# Side-chain swaps in a minibinder against SecB

A glycine in a helix, flanked by lysines and nonpolar side chains, marks the binding site examined here on the preprotein translocase subunit SecB of Parapedobacter koreensis. All structures and effects on binding were computed, and none was tested experimentally.

Target sequence: MDLAEFALVNQQYKFTPPDEDKIDVGALVDQYEIDIDFSINTQDNIRFQVYVAIGVNKNGALPGYAISSEGVGFFDFSKAADISKKEKGEFLQFSGISICINQMRGIIATLTSNGPFGKYLLPSIDVNDLLSEKLKAISKGGAKSPKASKTSPKK

Starting binder: NLYSIKEIDEAIGEVAEAVEENEKDGEAVKEQIDFLEYVLDNEADKLSDDTVFLILLLIRWYRQ

Co-folded model of the target and the binder:
Amino acid sequence: MDLAEFALVNQQYKFTPPDEDKIDVGALVDQYEIDIDFSINTQDNIRFQVYVAIGVNKNGALPGYAISSEGVGFFDFSKAADISKKEKGEFLQFSGISICINQMRGIIATLTSNGPFGKYLLPSIDVNDLLSEKLKAISKGGAKSPKASKTSPKK
Amino acid sequence: NLYSIKEIDEAIGEVAEAVEENEKDGEAVKEQIDFLEYVLDNEADKLSDDTVFLILLLIRWYRQ
Repeated sequence: MDLAEFALVNQQYKFTPPDEDKIDVGALVDQYEIDIDFSINTQDNIRFQVYVAIGVNKNGALPGYAISSEGVGFFDFSKAADISKKEKGEFLQFSGISICINQMRGIIATLTSNGPFGKYLLPSIDVNDLLSEKLKAISKGGAKSPKASKTSPKK
Repeated sequence: NLYSIKEIDEAIGEVAEAVEENEKDGEAVKEQIDFLEYVLDNEADKLSDDTVFLILLLIRWYRQ
């Protein structure tokens, strides 16, 4: 039940200088919109991939950093073959996502460590809120059922 | 005695509507959540992984 590997699969980084001379950097970066999405995949019910996509001010609404990062955590249950599909799902949706977000926190910190505003650390993420937002996105996609049902849930 | 895929899909749909409306109150939602948890406890191996993950999201939403 351990993270076997984590891989960064996409990274976008841009810094936009602020227009004003007097900038409270701490207050500015605290206003950054944080977007997180995830998915969990498997082909054999033993090895699972947890995709995490994180955006930090990714639309560039504020000056400073604009970051978009995508990573994949690989989880291997071969040493825990007796646990149920329900238990694997519970682990992946709690611990698996949290582990992947923590890996991405380190990657983003390293990415920005030489940046003009210094190291940016992701704030604490409430995984329950993240799961609720994902669920609402899925439910809204289904609410358009009178039309073609080809639309996948998004962010 | 036996729960069809159709019954599971209907329960998912009912709870998903409650999620969109943010409406946890009432016996109907609770009954659907209890049914879905029973399905996971007893018949999860008969479900696709996507269905299992979706049911887990619904249960967690209800209990947070």

Swapped residues belong to the 64-residue binder, and the residues they touch belong to the target.

## Glu20 to Lys, Asp49 to Phe

The first variant had lysine in place of Glu20, which grazed Ser139 and Lys140, and phenylalanine in place of Asp49, which touched Thr42 and formed a salt bridge with Lys85. Predicted affinity increased greatly, and both swaps were kept. The binder shifted, with Lys20 against Ser139 and Phe49 against Ile40, Thr42, Phe48, Gly89 and Leu92. Covering this largely nonpolar patch probably outweighed the lost salt bridges, although neither swap was tried alone.

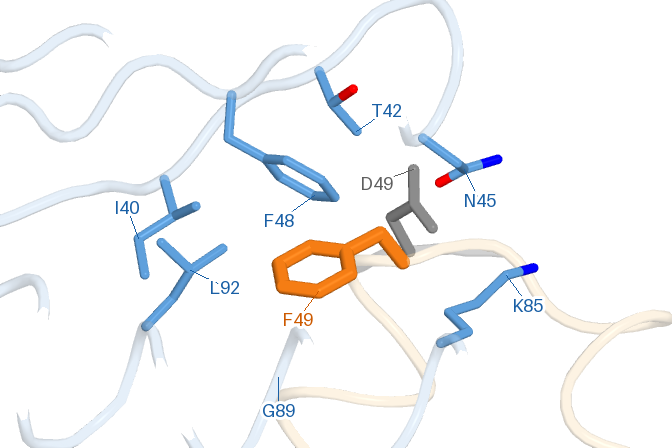
Phenylalanine in place of Asp49 near target Ile40, Phe48 and Leu92, with the old side chain gray, the new one orange and target residues blue. In every panel, a dashed line is a polar contact in that particular model; some don't hold up in repeat predictions, and the text doesn't count them.

## Ala44 to Gly, Phe53 to Leu, Leu56 to Asn

Glycine replaced Ala44, whose backbone bonded to Lys85. In the third helix, leucine replaced Phe53, which contacted Phe38, Ile40 and Gln93, and asparagine replaced Leu56, which covered Gly89 and Glu90. The set was predicted to be neutral and was dropped. Gly44 lost the bond, Leu53 retained Ile40 and Gln93, and Asn56 hydrogen-bonded to Gln93, so gains may have offset losses.

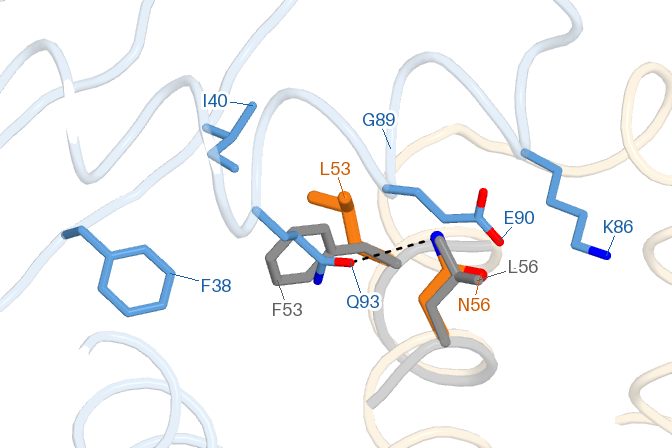
Leucine in place of Phe53 and asparagine in place of Leu56, near target Ile40, Gly89 and Gln93.

## Lys20 to Trp, Ala44 to Val, Phe49 to Tyr

This variant had tryptophan in place of Lys20 (against Ser139), valine in place of Ala44 (bonded to Lys85) and tyrosine in place of Phe49 (on the nonpolar patch). It ranked level with the best design so far, which was retained. In a shifted pose, Trp20 met Lys140, Val44 met Lys85, and Tyr49 lay against Asn45, Phe48, Lys85 and Lys88. Either aromatic ring appeared acceptable at position 49.

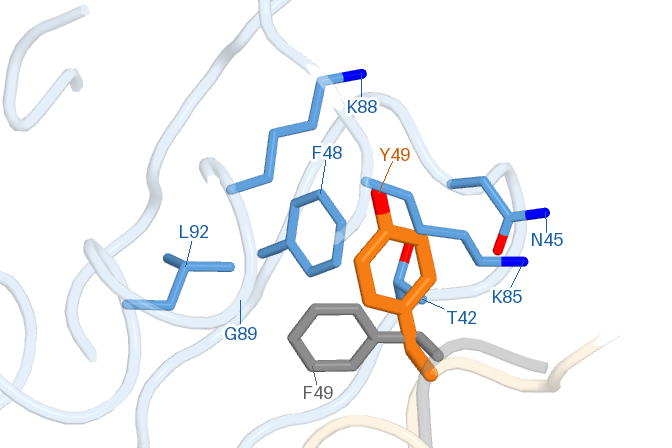
Tyrosine in place of Phe49, near target Asn45, Phe48 and Lys88.

## Ile12 to Asp, Trp61 to Lys

Aspartate went in place of Ile12, which touched Pro146 in the target's C-terminal tail, and lysine in place of Trp61, which rested on Leu135. The pair was predicted to weaken binding greatly and was discarded. The binder moved, and Asp12 had no steady partner, while Lys61 still reached Leu135. Either charge may have been a poor substitute for nonpolar bulk.

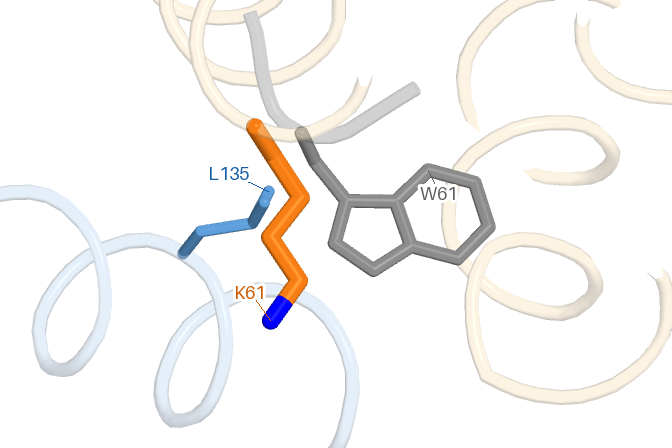
Lysine in place of Trp61, beside target Leu135.

## Thr51 to Lys, Leu57 to Ile, Trp61 to Phe

Lysine replaced Thr51, which brushed Lys147; isoleucine replaced Leu57, which touched Gln93 and Leu131; and phenylalanine replaced Trp61 on Leu135. Predicted affinity was essentially unchanged, and none was adopted. After a shift in pose, Lys51 had no lasting contact, Ile57 held Leu131, and Phe61 met Asn128, Leu131 and Ser132. Preserving nonpolar character at 57 and 61 may explain the tolerance.

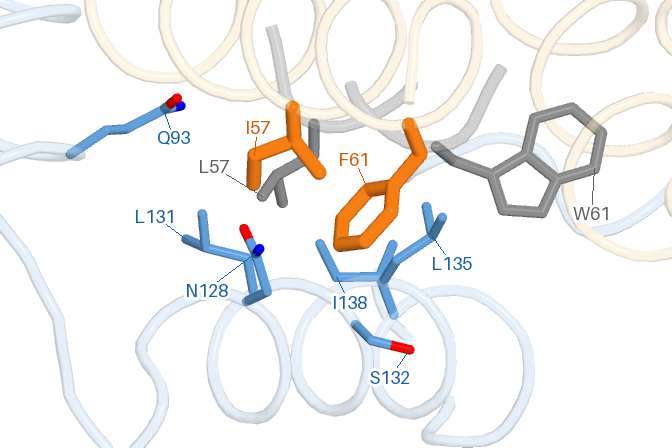
Isoleucine in place of Leu57 and phenylalanine in place of Trp61, near target Leu131 and Leu135.

## Arg60 to Asn

Arg60 hydrogen-bonded to Asn128 and Ser132 and leaned on Leu131. Asparagine in its place was predicted to be beneficial and was carried forward. Asn60 touched Phe94, while the binder's Gln64 reached Asn128 and its Thr51 bonded to Ser149. The shorter, uncharged side chain may have been easier to accommodate, though the contacts left the reason uncertain.

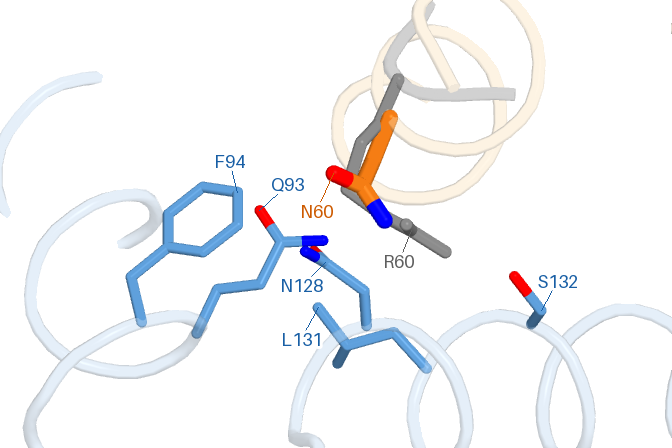
Asparagine in place of Arg60, near target Phe94, Asn128 and Ser132.

## Leu56 to Gln

Glutamine was tried in place of Leu56, which covered Gly89 and Glu90. The variant ranked lower, so leucine stayed. Gln56 touched Gly89 and bonded to the Lys86 backbone but lost Glu90. In this setting, the hydrogen bond apparently did not repay the lost packing.

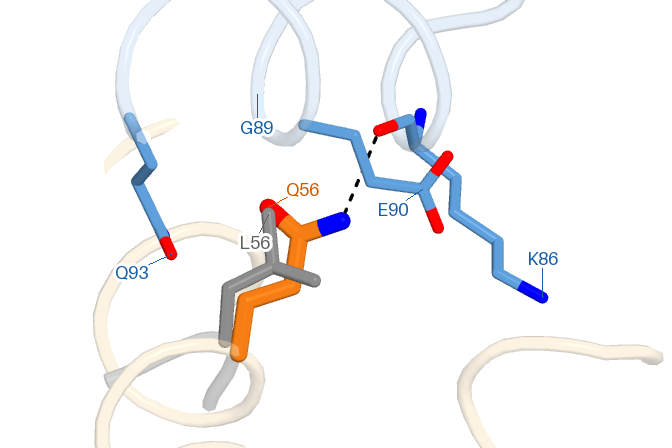
Glutamine in place of Leu56, near target Lys86, Gly89 and Glu90.

## Leu47 to Ile, Leu56 to Asn

Isoleucine replaced the loop residue Leu47, whose backbone bonded to Lys85 and Thr151, and asparagine replaced Leu56 over Gly89 and Glu90. The predicted effect was strongly negative, and both were rejected. Ile47 kept only the Lys85 bond, Asn56 merely skimmed the target, and the binder's first helix lost Ala148. Because Asn56 had appeared in a neutral variant, it could not be blamed alone.

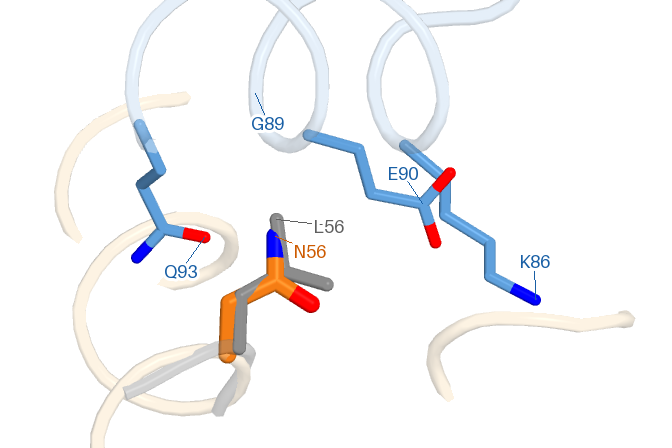
Asparagine in place of Leu56, near target Gly89, Glu90 and Gln93.

## Ser48 to Glu

The binder's Ser48 hydrogen-bonded to Ser149 through backbone and side chain. Glutamate in its place was predicted to be neutral and was not kept. Glu48 only grazed Lys85, and the first helix lost Ala148 and Lys150, suggesting that these tail contacts contributed little.

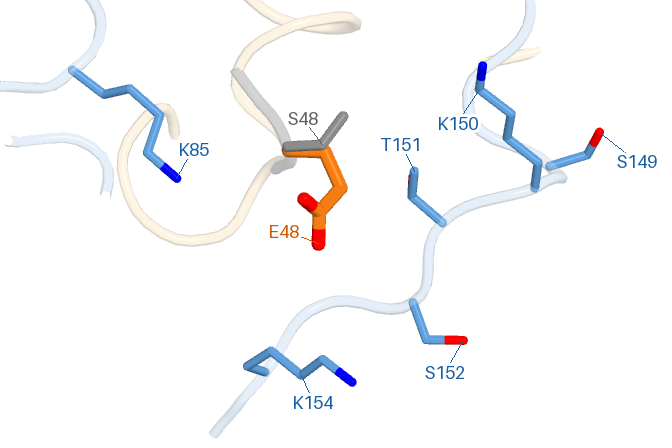
Glutamate in place of Ser48, near target Lys85 and Ser149.

## Ala16 to Ile, Lys20 to Arg, Leu56 to Lys

This variant had isoleucine in place of Ala16 (near Ser139 and Pro146), arginine in place of Lys20 (against Ser139) and lysine in place of Leu56 (over Gly89 and Glu90). Predicted affinity decreased sharply, and the set was dropped. Ile16 and Arg20 both met Ser139, and Lys56 formed a salt bridge with Glu90. Partly burying that charge may have been costly, but the swaps were not separated.

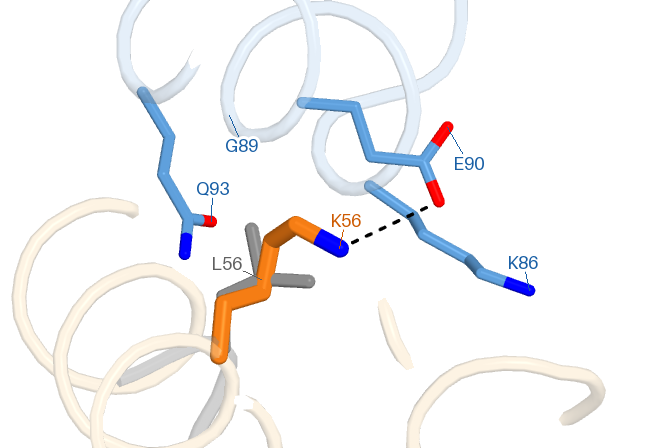
Lysine in place of Leu56, near target Glu90 and Gln93.

## Ile12 to Tyr, Leu47 to Asp

Tyrosine replaced Ile12, then touching Ala148, and aspartate replaced Leu47, bonded to Lys85 and Thr151. The variant ranked lower and was set aside. Tyr12 met Ser145, and Asp47 bonded to Lys85 and Ser149, while other bonds to the tail disappeared. Since tail contacts had seemed dispensable, the cause remained unclear.

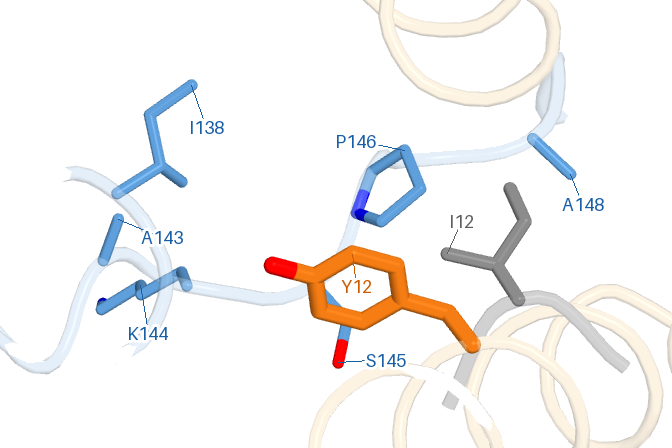
Tyrosine in place of Ile12, near target Ser145 and Ala148.

## Ala16 to Leu, Phe53 to Leu, Leu58 to Met

Leucine went in place of both Ala16, which grazed Ser139 and Pro146, and Phe53, which contacted Phe38, Ile40 and Gln93. Methionine went in place of Leu58, on Leu135. The combination was predicted to strengthen binding and became the best design so far. Leu16 packed against Ser139, Leu53 held Ile40 and Gln93, Met58 kept Leu135, and the binder's Val19 gained Lys136 and Ser139. Closer packing along this target helix may have helped, though no single swap could be credited.

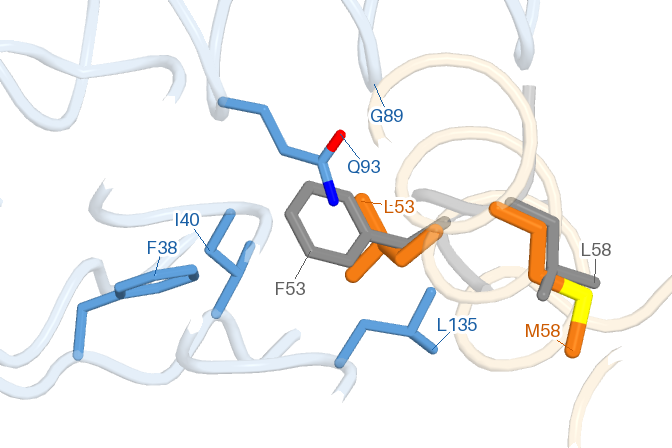
Leucine in place of Phe53 and methionine in place of Leu58, near target Ile40, Gln93 and Leu135.

## Ile5 to Met, Leu56 to Gln

Methionine replaced Ile5, which had no steady partner, and glutamine replaced Leu56 over Gly89 and Glu90. The predicted effect was neutral, and neither was kept. Met5 stayed off the target, while Gln56 touched Gly89 and bonded to the Lys86 backbone and Gln93. That Gln93 bond, absent earlier, may have compensated for lost packing.

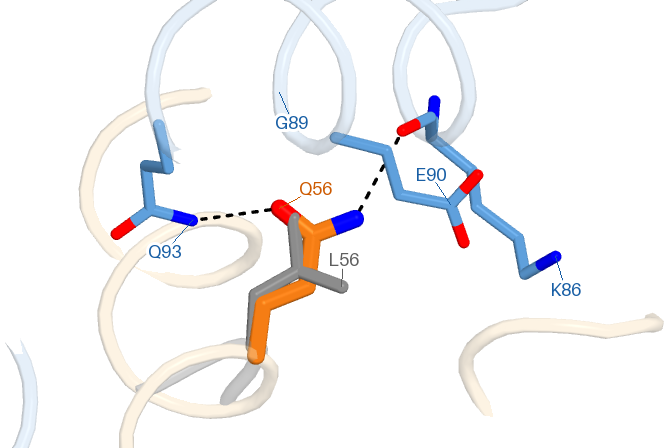
Glutamine in place of Leu56, near target Lys86 and Gln93.

## Ile8 to Tyr

Ile8 made no lasting contact with the target. Tyrosine in its place was predicted to be deleterious and was rejected. Tyr8 made none either, so the interface offered no explanation.

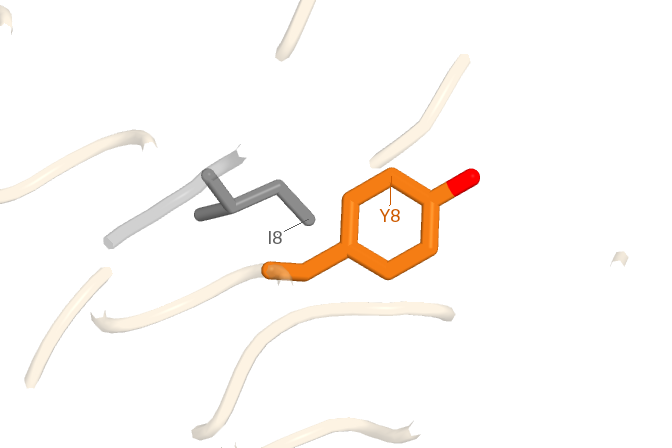
Tyrosine in place of Ile8, with the old binder laid onto the new pose and no target residue close enough to draw.

## Asp9 to Phe, Leu16 to Ala, Val19 to Ala

Phenylalanine replaced Asp9, which had no steady partner, and alanine replaced both Leu16 (on Ser139) and Val19 (on Leu135, Lys136 and Ser139). Predicted affinity decreased, and the swaps were discarded. The binder shifted, Phe9 brushed Pro146, Ala16 only grazed Ser139, and Ala19 retained just Leu135. The alanines were probably too short to maintain the packing.

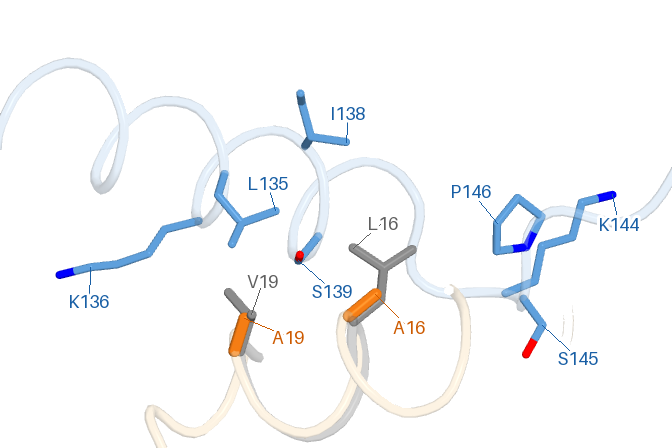
Alanine in place of Leu16 and Val19, near target Leu135, Lys136 and Ser139.

## Asp45 to Glu, Leu56 to Gln

Glutamate went in place of Asp45, whose backbone bonded to Lys85, and glutamine in place of Leu56 over Gly89 and Glu90. The variant ranked about the same and was not adopted. Glu45 preserved the backbone bond, and Gln56 again bonded to Lys86 and Gln93, consistent with the same compensation.

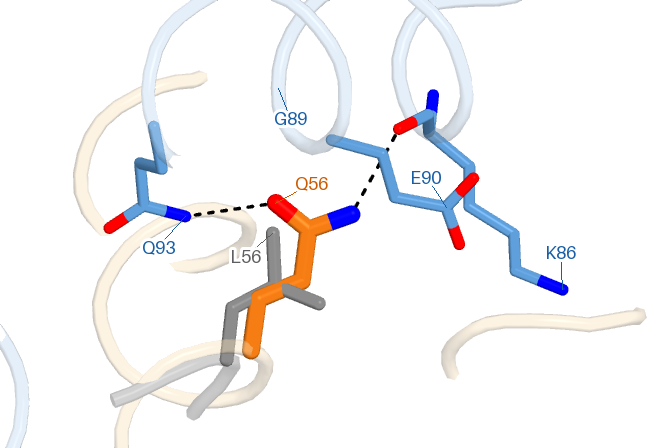
Glutamine in place of Leu56, near target Lys86, Gly89 and Gln93.

## What the predictions favor

The best design overall carried Leu16, Lys20, Phe49, Leu53, Met58 and Asn60. It ranked far higher than the start, and its interface was modeled with confidence.

Final binder: NLYSIKEIDEAIGEVLEAVKENEKDGEAVKEQIDFLEYVLDNEADKLSFDTVLLILLMINWYRQ

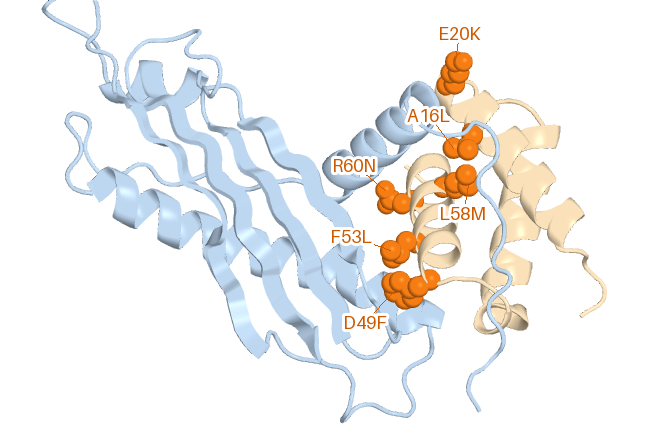
The final complex, with the target pale blue, the binder pale orange and side chains that differ from the start as orange spheres.

The predictions favor a mostly nonpolar third helix on the binder. They support an aromatic ring at 49 against target Phe48, Gly89 and Leu92, a hydrophobic side chain at 53 against Ile40, and leucine at 56 over Gly89, where glutamine at best broke even. Nonpolar residues at 57, 58 and 61 cover target Leu131 and Leu135, and asparagine is preferred to arginine at 60. Aliphatic side chains larger than alanine at 16 and 19 appear to suit the surface around target Ser139. At the edge, binder Asp41 pairs with target Lys86, and the backbone at 44, 45 and 47 bonds to target Lys85.

The predictions argue against tyrosine at 8 and, from combined swaps only, against charges at 12, 49, 56 and 61. They give little reason to trade nonpolar packing for a salt bridge or to rely on the target's tail.